Side-chain substitutions in a minibinder against a CopY family transcriptional regulator

A tryptophan, the only one in the target chain, marks the binding site on this bacterial CopY family transcriptional regulator. The rest of the site is mostly helical, with aliphatic and aromatic side chains interspersed with charged ones.

Target sequence: MTFSLTSTTLSSMKTDMLGSLEQQVMEVLWQAPKPLKPQEVLSQMKGDYAYTTIMTILKRLSDKKIVSRNMSGKVYLYQPCSCKDKFVNKNLSGIISRLVDSYGSLAIANFVDVIKTNKQDLTLLKEYLKSQK

Starting binder, 80 residues: SIEEVEREIARLERTLFAQVASLVILVIAYRRSSSSSDSEEARRARNAFMRRYFRMSRRITDTIDRIEAKKERLERLRSQ

Here is the predicted structure of the unmutated complex.
Amino acid sequence: MTFSLTSTTLSSMKTDMLGSLEQQVMEVLWQAPKPLKPQEVLSQMKGDYAYTTIMTILKRLSDKKIVSRNMSGKVYLYQPCSCKDKFVNKNLSGIISRLVDSYGSLAIANFVDVIKTNKQDLTLLKEYLKSQK
Amino acid sequence: SIEEVEREIARLERTLFAQVASLVILVIAYRRSSSSSDSEEARRARNAFMRRYFRMSRRITDTIDRIEAKKERLERLRSQ
């Protein structure tokens, strides 16, 4: 059985995660109709947080390319990042690779079996694979 | 029991495969349909995609944590 791997192998499959506070900030930004100043993010948060705490979180999210910022006057405005290809493609291939590393060839078979049960999903996968050639 | 823990691990692994497949399909669908325009519609679509992506990523991580915890318990039971 190939599933008797160390727990650290499964740990390497973890995708991008938002910490609890990062998640709250992103929920504010996702709901917003426009880019926000840090004070506007703070005012929409649940709980009492320092302005510097919000600034730290926004900087982390910007460094991770999860949000983008643009200077407007003397302050930055923040919004969810629009650079989707680099953000998502890197993590997607990492997930698949680690799944195969952890479970071997059975991972591929199980993955395909799940996708096959939905005709629309299977069609999307086939079209994607054609476009990558 | 050892057998009960083994059954739970198998169930969680099936859940994990389904979650990963759903994430892969979500990404493919988004990349196929998306544009890089800065229209309001494109912005809303991007925001909705990112929200779903991170929610699924958390579910995958939670499932992995549960599998790891049960595998550790299984090893302890087998080593007694």

The binder's first helix lies along the target's C-terminal region, including Leu92, Leu99, Phe111 and Leu124. Its second helix covers target Trp30 and Phe87 and runs on to Lys14. All structures and binding changes here come from computational prediction, with nothing measured in the lab. Each variant is built on and compared with the reference, meaning the best design so far.

The first variant has leucine in place of binder Arg46, and predicted affinity is essentially unchanged. Both side chains rest against target Ser82 from the second helix, so that contact does not seem to need arginine's charge. The starting design remains the reference.

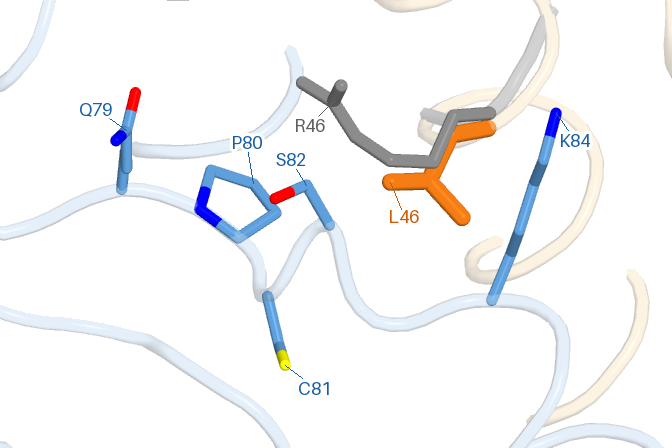
Leucine in place of binder Arg46 near target Cys81, Ser82 and Lys84, with the old side chain gray, the new one orange and target residues blue. Throughout, dashed lines are the polar contacts of just the one model drawn; some don't hold up in repeat predictions, and the text doesn't count them.

Tyrosine in place of binder Arg43 also leaves predicted affinity about level. The arginine, on the second helix, donates a hydrogen bond to the backbone of target Pro33, whereas the tyrosine lies against Pro33 and Lys34. This looks like an even trade of a polar contact for packing, and it is not kept.

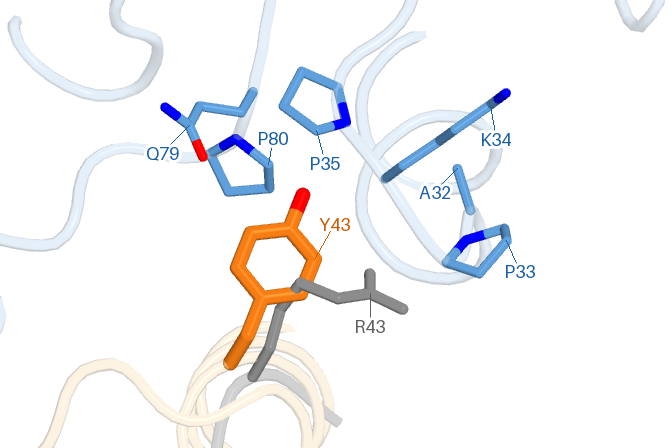
Tyrosine in place of binder Arg43, beside target Pro33, Lys34 and Pro35.

With alanine in place of binder Phe54, the complex is predicted to be about as stable as before. The ring reaches from the second helix to target Leu18, Trp30, Ile66 and Phe87, and the methyl group reaches only Trp30. New packing elsewhere, such as binder Ile60 on target Met17, may compensate, but the contacts do not really explain why so large a truncation is tolerated. Phe54 stays.

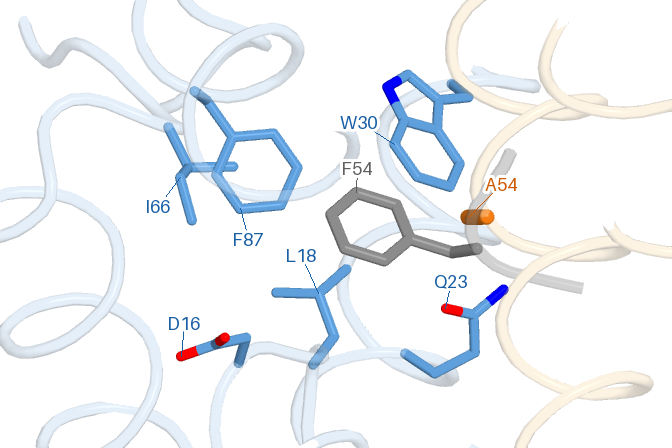
Alanine in place of binder Phe54, among target Leu18, Trp30, Ile66 and Phe87.

Threonine in place of binder Ile28, on the first helix, makes no appreciable difference to predicted affinity. Isoleucine touches target Leu124 and Tyr128, while the smaller, more polar threonine retains only Leu124. The Tyr128 contact from this position appears dispensable, and the reference is unchanged.

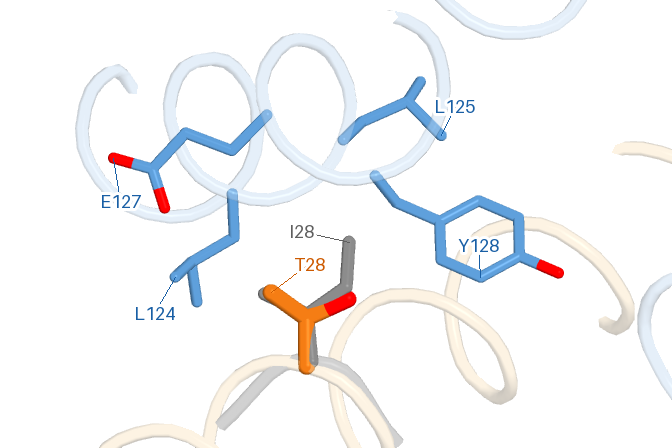
Threonine in place of binder Ile28, next to target Leu124 and Tyr128.

The next variant combines aspartate in place of binder Glu13, alanine in place of Arg32 and phenylalanine in place of Arg58. Predicted affinity falls. In the reference, Glu13 hydrogen-bonds to target Tyr103 and Arg32 forms a salt bridge with target Glu127, both from the first helix, while Arg58 on the second bonds to the backbone of target Leu18. The variant cannot be placed reliably on the target, so its contacts are unknown. Shortening or removing these polar groups is a plausible cause, but no single substitution can be blamed, and none is kept.

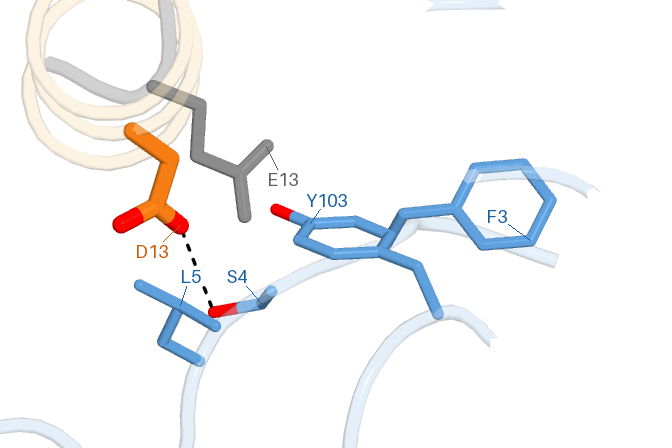
Aspartate in place of binder Glu13, with target Phe3, Ser4, Leu5 and Tyr103.

Lysine in place of binder Arg31, asparagine in place of Asp38 and histidine in place of Arg46 are together predicted to stabilize the complex. On the first helix, Lys31 gives up arginine's hydrogen bonds to target Asn89 and Tyr128 and lies against Val88 and Tyr128. His46 keeps the contact with target Ser82 and adds a hydrogen bond to the backbone of Cys81. Position 38, in a loop, has no consistent partner before or after. Elsewhere, binder Leu16 and Leu23 pick up target Met13 and Met17, while binder Glu13 loses target Tyr103. The credit cannot be divided, and all three substitutions enter the new reference.

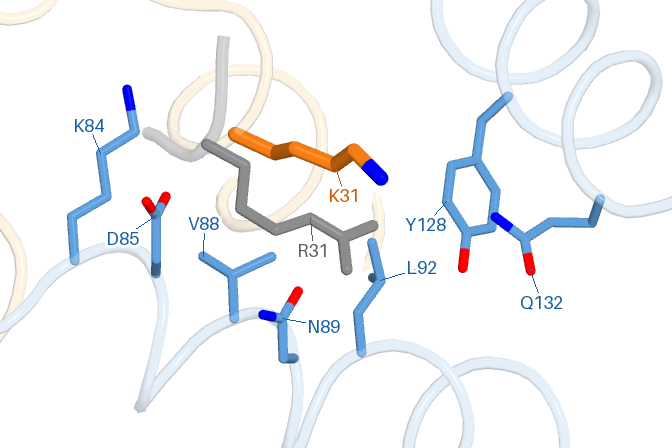
Lysine in place of binder Arg31, near target Val88, Asn89 and Tyr128.

Tyrosine in place of binder Phe49, on the second helix, is predicted to be roughly neutral. The phenylalanine sits against target Phe87, whereas the tyrosine only grazes Val88 in a shifted pose. Binder Glu13 regains target Tyr103 as the new methionine contacts disappear, so the rearrangements may cancel out. The reference keeps Phe49.

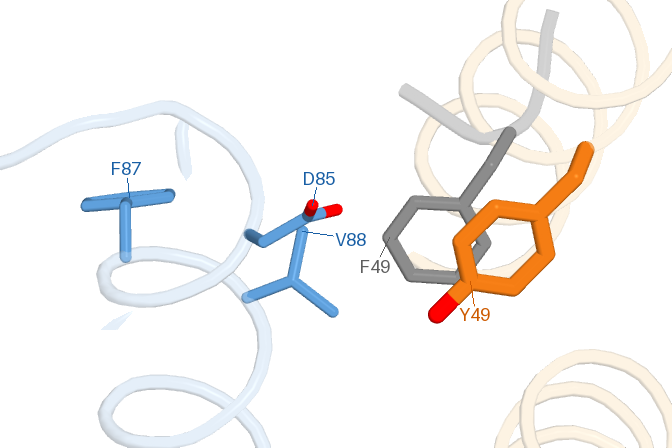
Tyrosine in place of binder Phe49, beside target Phe87 and Val88.

Another variant carries leucine in place of binder Arg32, threonine in place of Ser57 and lysine in place of Glu68, and is predicted to destabilize the complex. Leu32 touches target Glu127 and Tyr128 but cannot form the salt bridge. On the second helix, Thr57 meets target Met17 instead of bonding to the backbone of Leu18 as serine does. Lys68 reaches target Leu10 and Ser11, but puts a positive charge where glutamate paired with target Lys14. The lost charge pairs could account for the result, although the effects are not separated. The set is dropped.

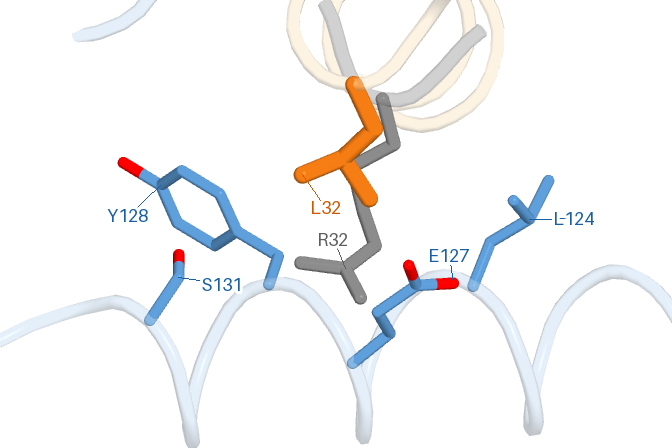
Leucine in place of binder Arg32, near target Leu124, Glu127 and Tyr128.

With glutamine in place of binder His46, predicted affinity rises. The histidine's contacts with target Cys81 and Ser82 give way to packing against Lys84 and a hydrogen bond to Asp85. A flexible, neutral amide may suit this spot, where opposite charges sit side by side, better than the arginine, leucine or histidine seen so far. The pose also moves, bringing binder Glu13 back to target Tyr103 and binder Leu16 onto target Leu99, so the benefit need not be entirely local. This variant becomes the reference.

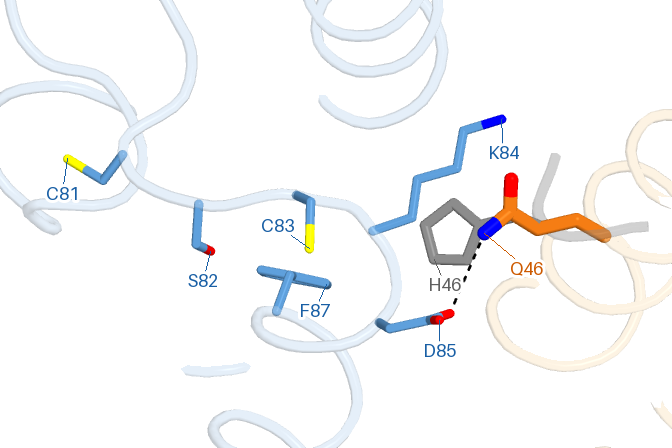
Glutamine in place of binder His46, with target Cys81, Ser82, Lys84 and Asp85.

Leucine in place of binder Ser57 makes predicted affinity fall sharply. In the current reference the serine just brushes target Met17, while leucine presses against Met13, Asp16 and Met17. The likely trouble is bulk in a tight space, with a nonpolar group next to a carboxylate. Distant contacts change too, including the loss of binder Ala21 on target Ile115. A side chain can touch more of the target and still fit less well, and Ser57 is retained.

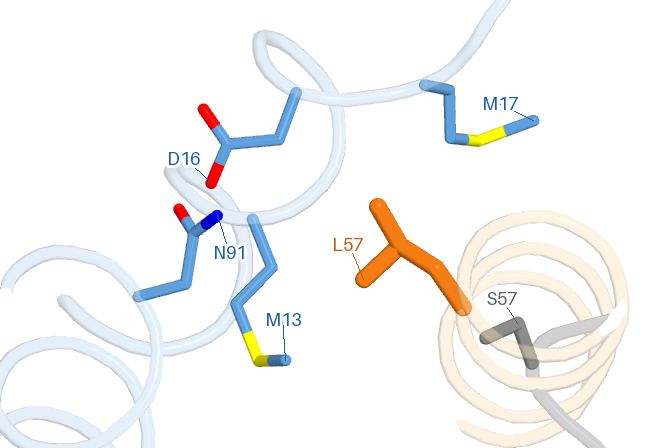
Leucine in place of binder Ser57, beside target Met13, Asp16 and Met17.

Putting leucine in place of binder Glu68 is predicted to destabilize the complex strongly. Glutamate forms a salt bridge with target Lys14 and a hydrogen bond to the backbone of Ser11. Leucine can make neither and instead rests on Ser7 and Leu10. Together with the earlier variant containing lysine here, this suggests that the target's N-terminal stretch prefers an acidic partner. Glu68 stays.

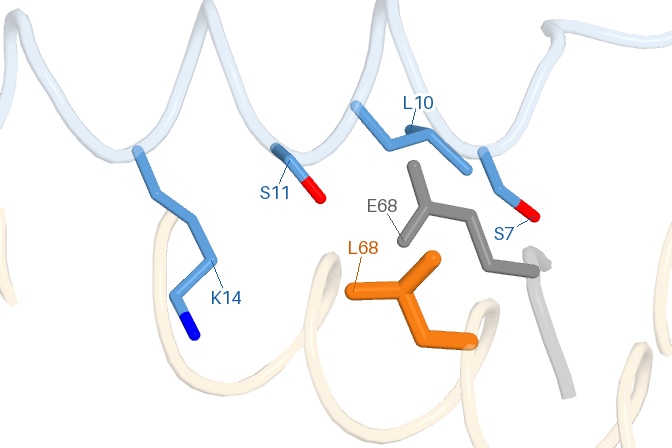
Leucine in place of binder Glu68, near target Ser7, Leu10, Ser11 and Lys14.

Methionine in place of binder Ile25 leaves predicted affinity about where it is. From the first helix, isoleucine contacts target Asp121, and the longer methionine also reaches Ile115, Leu124 and Leu125. Binder Ala21 loses its own contact with Ile115, however, and a flexible side chain is costly to hold still, either of which might offset the added packing. The substitution is not adopted.

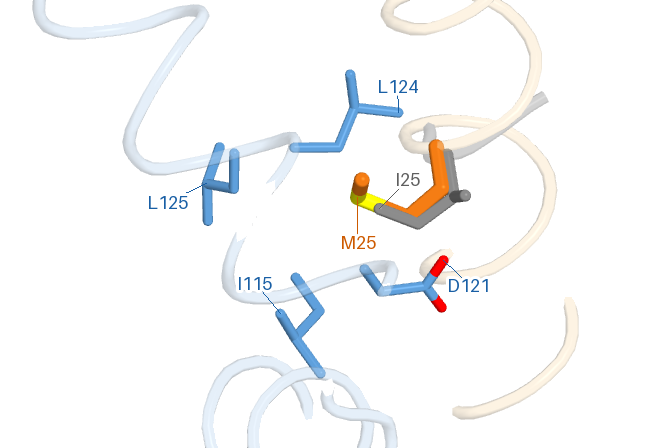
Methionine in place of binder Ile25, among target Ile115, Asp121, Leu124 and Leu125.

Arginine in place of binder Tyr30, also on the first helix, brings no clear change in predicted affinity. Tyrosine makes only glancing contact with target Asp85, and arginine forms a salt bridge to it. Meanwhile binder Gln46 loses its hydrogen bond to the same aspartate, so the carboxylate may simply be exchanging partners. The reference stands.

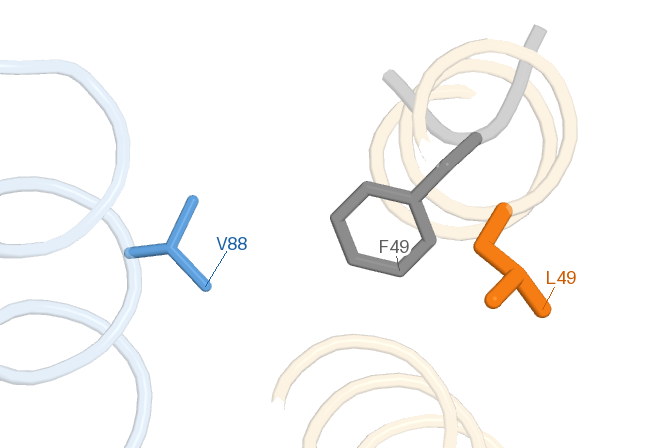
Arginine in place of binder Tyr30, next to target Asp85.

With leucine in place of binder Phe49, predicted affinity falls. In this reference the ring lies on target Val88, while leucine finds no lasting contact. Nearby, binder Gln46 loses target Lys84 and Asp85, and binder Asn47 loses its hydrogen bond to Lys84. Since tyrosine is tolerated in the earlier reference, an aromatic ring here may help seat this part of the second helix. Phe49 is kept.

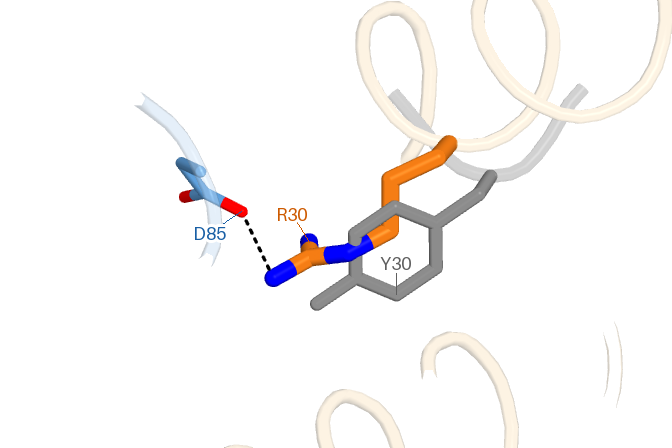
Leucine in place of binder Phe49, next to target Val88.

A variant with lysine in place of binder Ile25, tryptophan in place of Met50 and leucine in place of Phe54 shows a large fall in predicted affinity. The binder settles differently, and Lys25 lies against target Val114 instead of pairing with Asp121. Met50's contacts with target Trp30, Lys84 and Val88 are replaced by Trp50 against Ile66 and Phe87. Leu54 keeps target Leu18, Gln23 and Trp30 and adds Met26, but loses Phe87. Because positions 25 and 54 each tolerate another substitution, the bulky tryptophan is a reasonable suspect, though a charge beside a nonpolar patch could matter as much. None of these is carried forward.

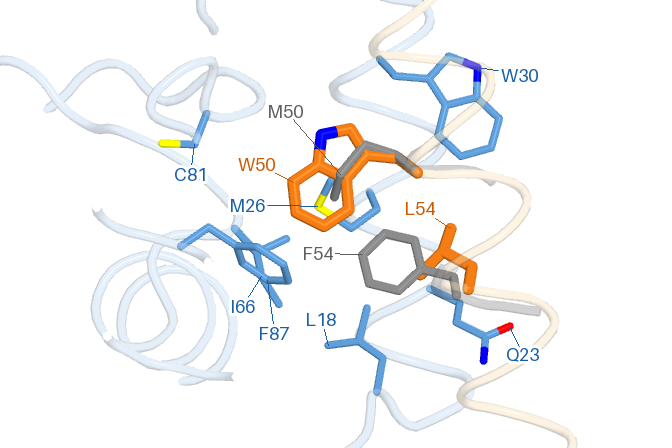
Leucine in place of binder Phe54 and tryptophan in place of Met50, with the old binder laid onto the new pose, near target Leu18, Trp30, Ile66 and Phe87.

Alanine in place of binder Thr61 is predicted to stabilize the complex. Threonine, on the second helix, leans on target Lys14, whereas alanine only skims Lys14 and Met17, so added contact is not the explanation. Alanine favors a helix more than the beta-branched threonine does, and its small size may ease the fit against the target. The substitution is kept.

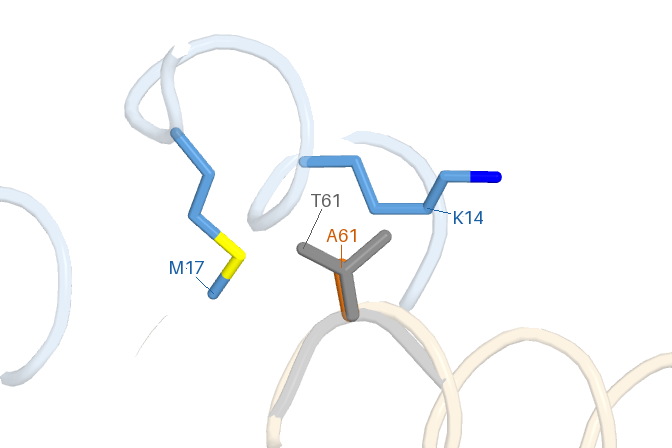
Alanine in place of binder Thr61, beside target Lys14 and Met17.

That variant is the best design overall, carrying Lys31, Asn38, Gln46 and Ala61. Its predicted affinity is far above that of the starting binder, and its interface is modelled with confidence.

Final sequence: SIEEVEREIARLERTLFAQVASLVILVIAYKRSSSSSNSEEARRAQNAFMRRYFRMSRRIADTIDRIEAKKERLERLRSQ

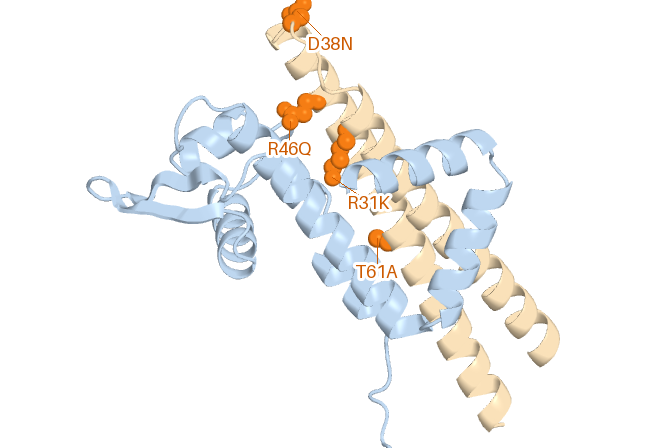
The whole final complex, with the target pale blue, the binder pale orange and the side chains that differ from the start as orange spheres.

Against this target, the predictions favor a broad nonpolar face spread over two helices. On the first, binder Phe17, Val20, Ala21, Val24 and Val27 cover the patch that includes target Leu92, Leu99 and Phe111, although no variant tests them. On the second, binder Met50 and Phe54 meet target Trp30, and binder Phe49 and Tyr53 meet target Val88. Position 49 appears to want an aromatic ring, while 28 and 54 can each accept a smaller side chain and extra packing at 25 gains nothing evident.

Around that face, the predictions favor glutamine at binder position 46, by target Lys84 and Asp85, and small residues at 57 and 61, near target Met17. They also favor glutamate at 68, even though in the final model it is binder Asp65 that holds the salt bridge with target Lys14. Binder Arg32 opposite target Glu127 seems worth preserving, on the weaker evidence of combined substitutions. The things to avoid are bulk at 57, leucine at 49 or 68, stripping several polar contacts at once, and the combination of lysine at 25, tryptophan at 50 and leucine at 54.